Engineer: Which residue stands out at this site on 3-dehydroquinate dehydratase from Acaryochloris marina?

Analyst: A strand glutamate that meets both a serine and an arginine of the nanobody binder. Every structure and outcome here is computed, not measured.

Engineer: The target sequence is: MSRPSILVLHGPNLNLLGQREPGIYGSVTLEKINQQLLSLAESLKCNIEFYQSNHEGNLVDSIQEALGCHNGILINAAAYTHTSVAIRDALAAVAIPAVEVHLSNIYRREDFRHHSFIAPIVIGQISGFGAQSYSLGLQALIHHLQTQT

The starting nanobody, numbered sequentially along the chain, is: EVQLVESGGGLVQPGGSLRLSCAASGFTVSSYIMAWFRQAPGKEREGVSGILSSVDITYYADSVKGRFTISSDNAKNTVYLQMNSLRPEDTAVYYCARTDPNVLGSFRPSRYDYWGKGTLVTVSS

Computed backbone of the complex, before any changes:
Amino acid sequence: MSRPSILVLHGPNLNLLGQREPGIYGSVTLEKINQQLLSLAESLKCNIEFYQSNHEGNLVDSIQEALGCHNGILINAAAYTHTSVAIRDALAAVAIPAVEVHLSNIYRREDFRHHSFIAPIVIGQISGFGAQSYSLGLQALIHHLQTQT
Amino acid sequence: EVQLVESGGGLVQPGGSLRLSCAASGFTVSSYIMAWFRQAPGKEREGVSGILSSVDITYYADSVKGRFTISSDNAKNTVYLQMNSLRPEDTAVYYCARTDPNVLGSFRPSRYDYWGKGTLVTVSS
């Protein structure tokens, strides 16, 4: 396989990391997460691209545009995890291998966060490890792509 | 109004160097992702390099890694592309482009909202 191309999607409000709720998420910023993933992607021999949006439709469009361009999706849909049939259906339609990540352990939070609309169509989930959830998710996704050859 | 003006193109021998400049007006370069694209005759526009200078993130197409360096002078509101070890296949019109910081690492032209008119680089013996 040539260098796999990974799309990383960040859902609503993740652009505010480090400014809000530092007791829950620490002081990590989205830029720091992206920097760490860029560095990890070099060591994993993959190409990586990032997109953040607060808008459900923009996330759907980005998933559709990944078809033919990206080999894997790493997604933290944030609040849309718990509500979005649209994002679920987009991921299912493109059939690109996807890993779901969360910074916090969603099962320790409010009951309405315990259900993920995208869980049934992704290959796996990693939650509760802060920024490391993304790093572990990228490694898992690359491993999956390598074993599918 | 938003404007991007490229300069520094020209004719150079293989193995030579050029430095391209992209002077920006109507916005602050450090608030956006700035990128260089190129288009050779008969080919599609392709990404070369990008920078988010507020946090010093740079990225490169595989074909130019180790030879090209993107940088920014935020006081002059200008982005540069230092091109070393030039090859004939680097011959193209080079374009400066801008996109929002929420789009990082992309070389898809449709992600970029403003473009310069381009500057020609010819690498020929």

How do they meet?

Analyst: The binder's CDR3 runs along the target strand carrying that glutamate, E49, and pairs with the backbone of F50 and Q52. CDR2 rests against the target's helical E31 and Q35, while the framework reaches its R3 and E42. This design is our first reference, the best so far, on which replacements are made.

Engineer: What does L104S/R108V in CDR3 do?

Analyst: L104 lies against the target's N34 and F50, and R108 forms salt bridges with its E49 and E65. The design comes out far behind in the prediction, with no reliable pose. Lost hydrophobic surface, lost charge or both could be responsible.

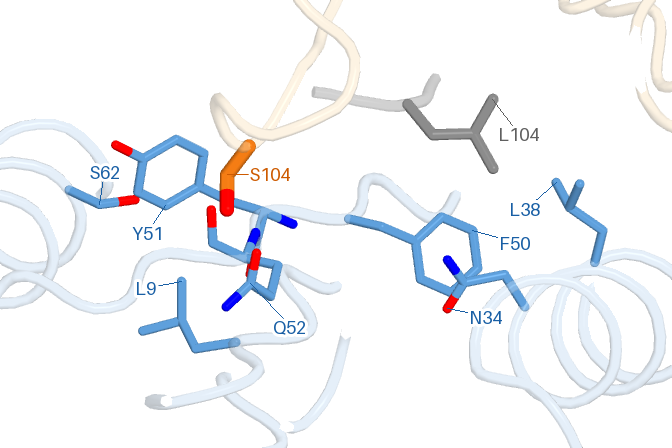
L104S laid onto the reference pose near target N34, L38 and F50, with the old side chain gray, the new one orange and target residues blue. Here and below, any dashes link polar atoms that lie close in one sampled model; a bond that most other predictions lack is treated as absent in the text.

Engineer: And I57R in CDR2?

Analyst: I57 leans on the target's Q35. The design is predicted to bind far more weakly, and no dependable placement emerges. A long, charged side chain may fit poorly against this helix.

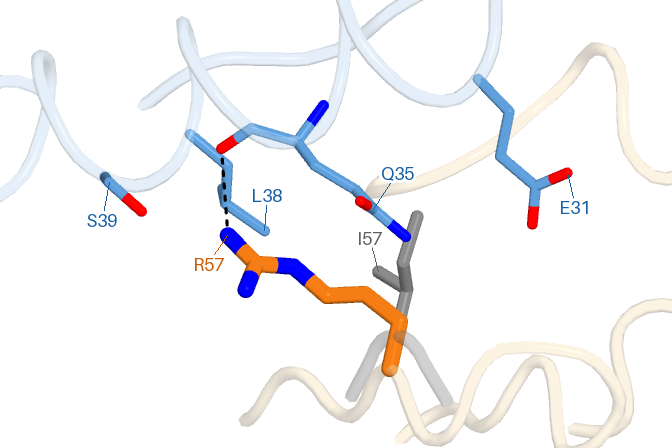
I57R with target E31, Q35 and L38.

Engineer: What about S106D in CDR3?

Analyst: S106 sits against the target's E49 and hydrogen-bonds to it. The modelled interface deteriorates sharply, leaving the pose uncertain. Aspartate probably brings repulsion where a small hydroxyl suited the glutamate.

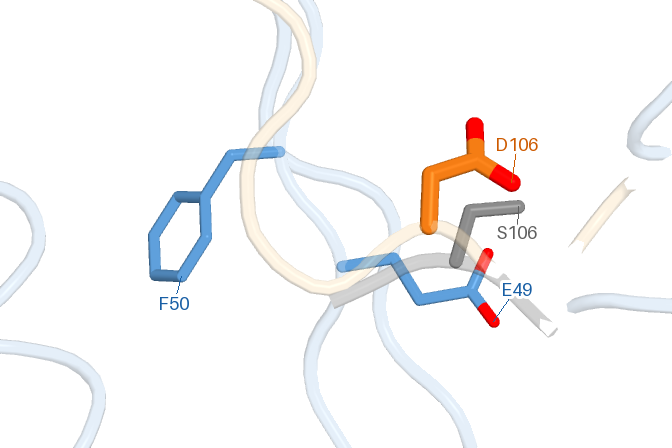
S106D with target E49 and F50.

Engineer: How does G105N/R108K fare?

Analyst: G105, in CDR3, only grazes the target's I48 and E49, while R108 bridges E49 and E65. The pair underperforms in silico. N105 hydrogen-bonds to the target's I48 backbone, and K108 keeps E49 and reaches H70 but loses E65. Other contacts rearrange, and the binder's D62 loses its salt bridge to target R3. The losses may outweigh the gains, though neither replacement can be singled out.

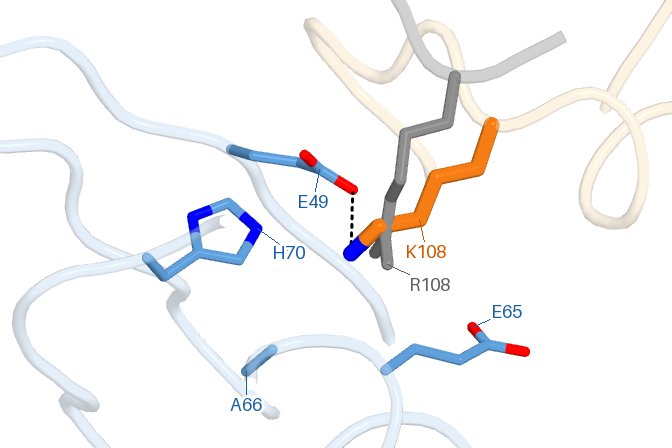
R108K with target E49, E65 and H70.

Engineer: What happens with R111K, also in CDR3?

Analyst: R111 has a hydrogen bond to the target's S62 and a salt bridge to its E65. This design is predicted to bind better and becomes the reference. K111 keeps the salt bridge without the hydrogen bond, so the charge seems to be what matters. The contacts do not explain why lysine is preferred.

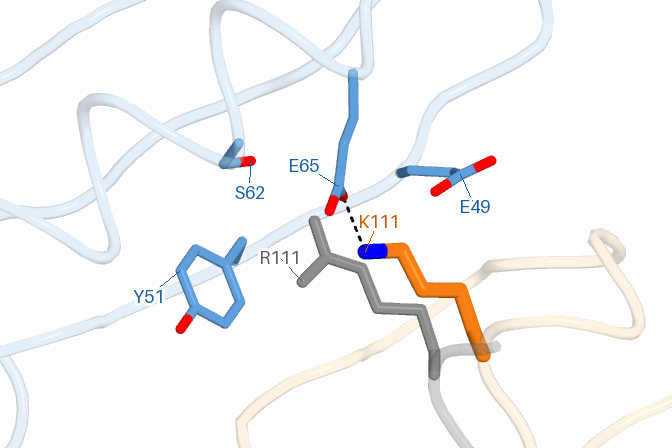
R111K with target E49, S62 and E65.

Engineer: Suppose we make S106L/R108G.

Analyst: S106 and R108 both engage the target's E49, by hydrogen bond and salt bridge respectively. The design underperforms badly in silico and has no credible pose. Neither new side chain can offer the glutamate a polar partner, which is a plausible cause.

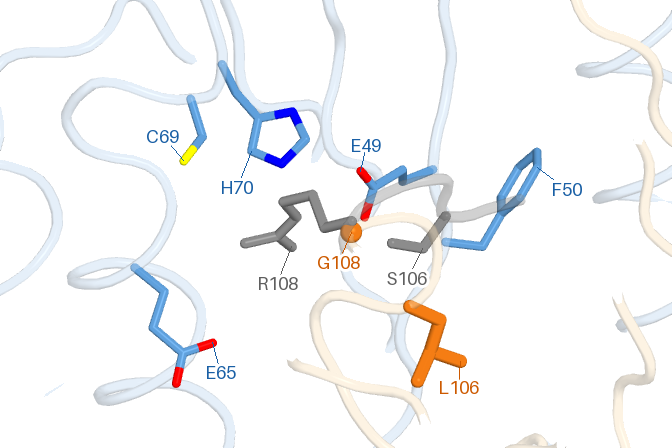
S106L/R108G laid onto the reference pose near target E49, F50 and E65.

Engineer: And D56F/L104Y?

Analyst: D56, in CDR2, just brushes the target's Q35. L104 touches its N34 and F50 and shares a backbone hydrogen bond with F50. Predicted binding is much worse. F56 finds no lasting partner, Y104 keeps F50 but loses N34, and the binder's D62 no longer rests against target R3. The tyrosine may fit poorly, but either replacement could contribute.

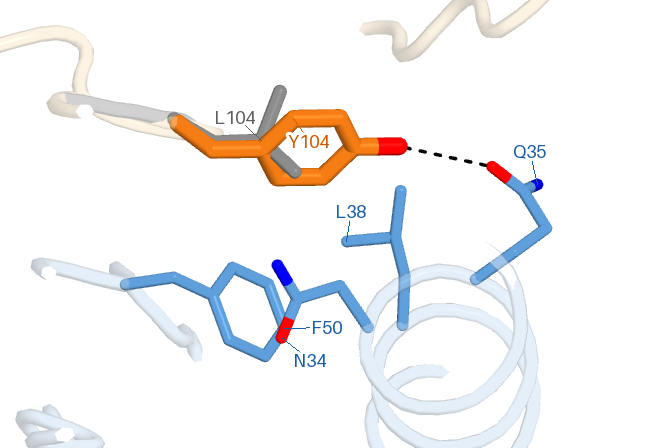
L104Y with target N34, L38 and F50.

Engineer: What does V29I/G105A give?

Analyst: V29, in CDR1, has no persistent target contact, and G105 skims the target's I48 and E49. The modelled interface improves, so both replacements join R111K in the reference. I29 stays out of contact, while A105 settles against the target's F50. Its methyl group may fill a small gap, although an indirect effect of I29 is also possible.

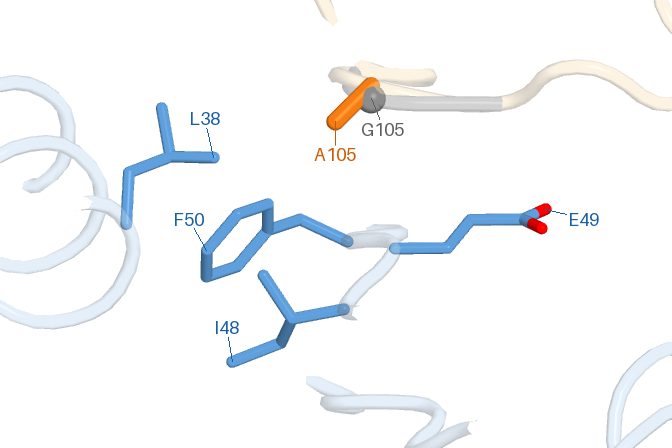
G105A with target I48, E49 and F50.

Engineer: How about S106R?

Analyst: The serine is hydrogen-bonded to the target's E49. With arginine, the design comes out well behind in the prediction. Despite its complementary charge, R106 only glances off the target's L38, I48 and E49. The binder shifts, and its D62 loses target R3. Space at this position seems too limited for a long side chain.

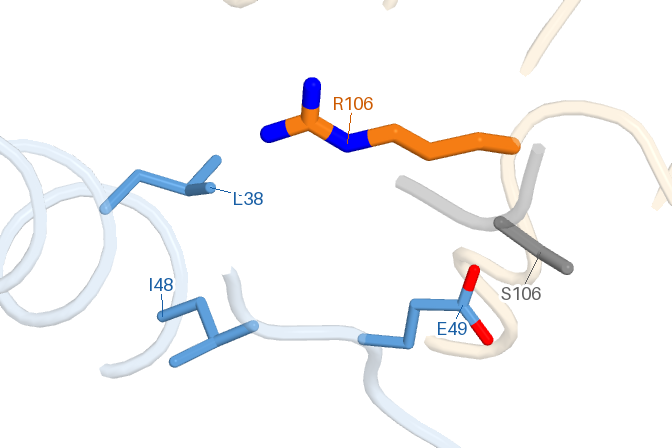
S106R with target L38, I48 and E49.

Engineer: What if D56K reverses a charge in CDR2?

Analyst: D56 makes only slight contact with the target's Q35. The prediction is about level, and the reference stands. K56 is just as marginal, which suggests that charge matters little here.

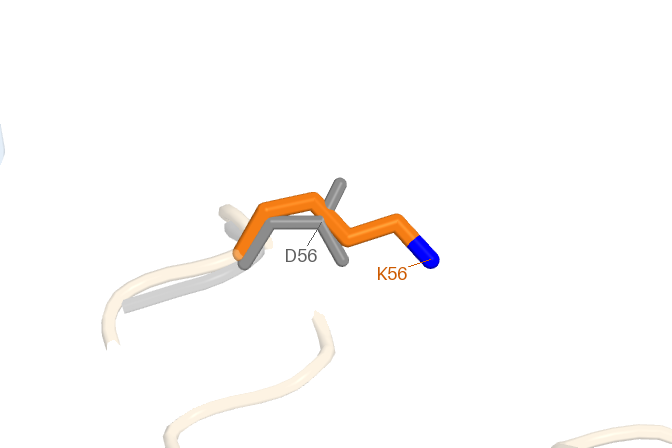
D56K, with no target residue close enough to draw.

Engineer: And P101K/A105G in CDR3?

Analyst: P101 has no regular target partner, and A105 touches the target's F50. The design performs about the same in silico, so neither replacement is kept. K101 comes just within reach of the target's E31, and G105 gives up F50. The effects might cancel, or both might be small.

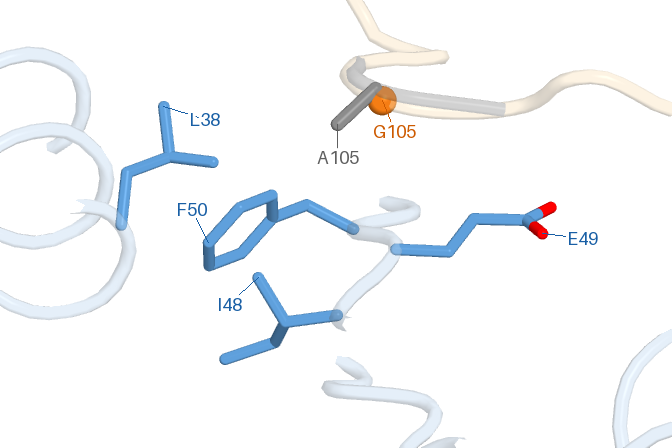
A105G with target I48, E49 and F50.

Engineer: What comes of L104M/S106Q?

Analyst: L104 nestles against the target's N34 and F50, and S106 bonds to its E49. Binding is predicted to be far weaker, with no trustworthy pose. Both new side chains are longer and may disturb the close approach to the strand, but their effects cannot be separated.

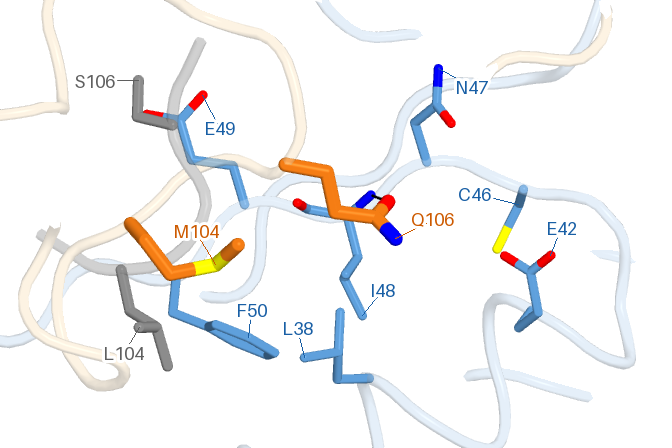
L104M/S106Q with target L38, E49 and F50.

Engineer: What about L104Y alone?

Analyst: Again the leucine starts against the target's N34 and F50. The modelled interface deteriorates greatly. Y104 retains those contacts and the backbone hydrogen bond, so the contacts do not account for the drop. Leucine's size and shape may simply fit better. Tyrosine alone could thus explain the earlier D56F/L104Y result.

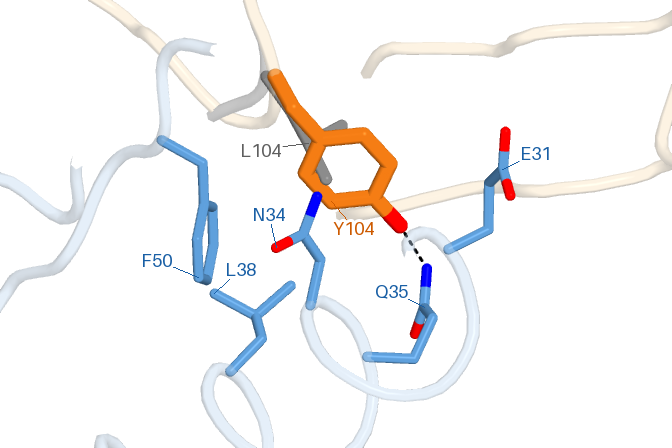
L104Y with target N34, L38 and F50.

Engineer: And R108Y?

Analyst: In this reference, R108 pairs with the target's E49 and E65. The design falls far behind in the prediction. Y108 lies against the target's E49 and C69 without any salt bridge, and the binder's I57 loses target E31. An aromatic ring is apparently a poor substitute for positive charge beside these glutamates.

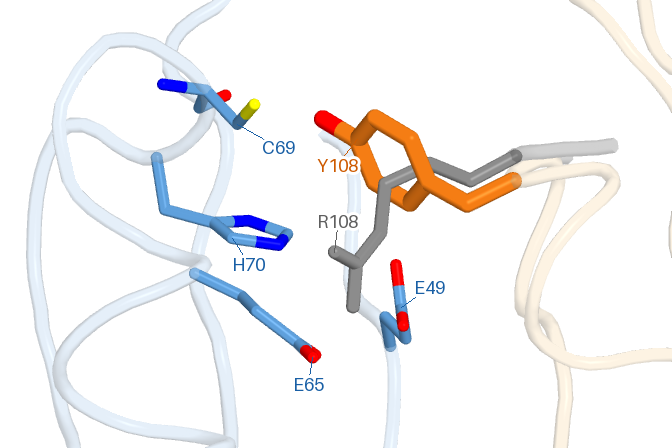
R108Y with target E49, E65 and C69.

Engineer: How does I57K/S106T do?

Analyst: I57 contacts the target's E31 and Q35, and S106 holds its E49. This design is predicted to bind much worse, and its placement is unresolved. Lysine may share arginine's difficulty at position 57, or threonine's extra methyl may crowd the strand.

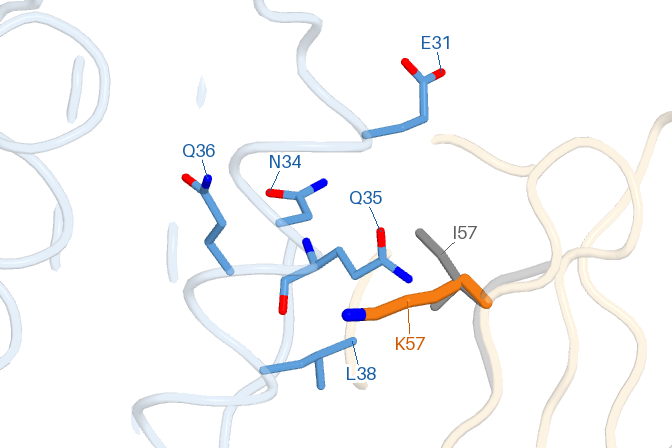
I57K laid onto the reference pose near target E31, Q35 and L38.

Engineer: What does K111S do?

Analyst: K111 forms a salt bridge with the target's E65. The replacement underperforms by a wide margin in silico. The pose moves, and S111 makes only faint contact with the target's E49. Since arginine and lysine both reach E65, a long, positive side chain probably helps hold the binder in place.

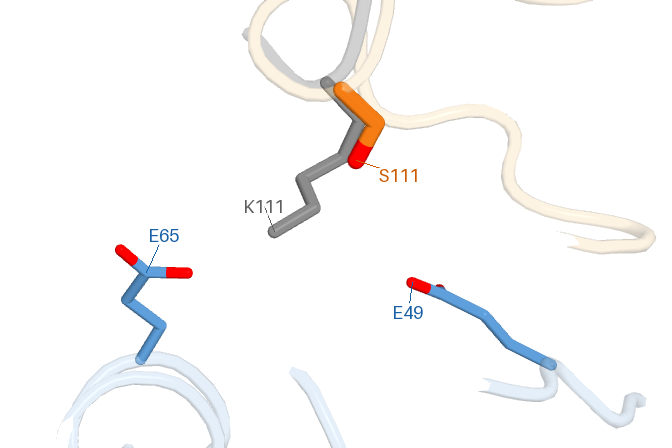
K111S with target E49 and E65.

Engineer: And I33V/P101K?

Analyst: Neither I33 in CDR1 nor P101 in CDR3 touches the target consistently. The design comes out ahead in the prediction and becomes the reference. V33 and K101 also lack stable target contacts, so the interface offers no direct explanation. An effect on loop shape is possible, but neither replacement can take the credit alone.

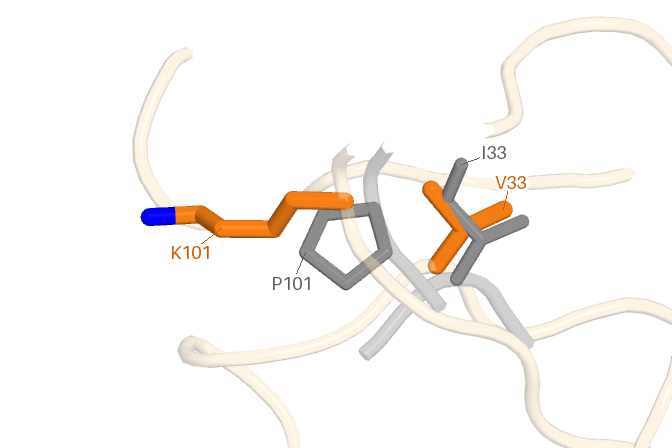
I33V/P101K, with no target residue close enough to draw.

Engineer: Which design is best overall?

Analyst: That one, carrying V29I/I33V/P101K/G105A/R111K. It is predicted to bind far more tightly than the start, and its modelled interface is confident.

Its sequence is: EVQLVESGGGLVQPGGSLRLSCAASGFTISSYVMAWFRQAPGKEREGVSGILSSVDITYYADSVKGRFTISSDNAKNTVYLQMNSLRPEDTAVYYCARTDKNVLASFRPSKYDYWGKGTLVTVSS

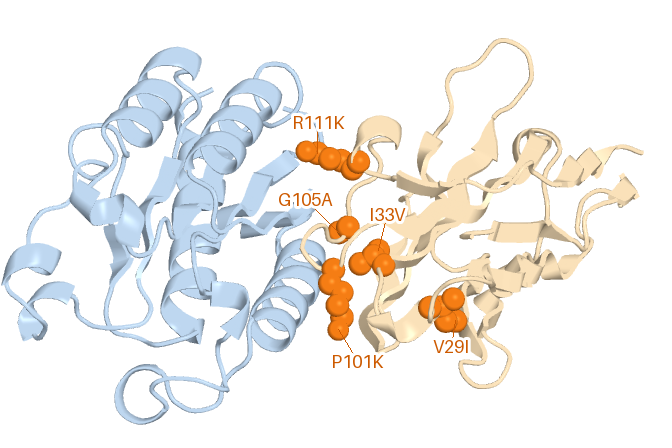
The final complex, with the target pale blue, the binder pale orange and side chains that differ from the start as orange spheres.

Engineer: So what does this target want from a binder?

Analyst: The predictions favor a CDR3 that fits closely along the strand, with binder N102 and L104 bonding to the backbone of target Q52 and F50, and binder V103 against Y51. They favor leucine at binder position 104 and a small residue at 105, where alanine reaches F50. The target's E49 is best served by serine at 106 and arginine at 108, and its E65 by that arginine and a positive residue at 111, preferably lysine.

At the edges, the favored design keeps binder V55 and I57 against the target's helix, with salt bridges from binder D62 to target R3 and from binder K65 to target E42. The predictions argue against tyrosine at 104, a larger or acidic residue at 106, a long positive side chain at 57, and removing the charge at 108 or 111.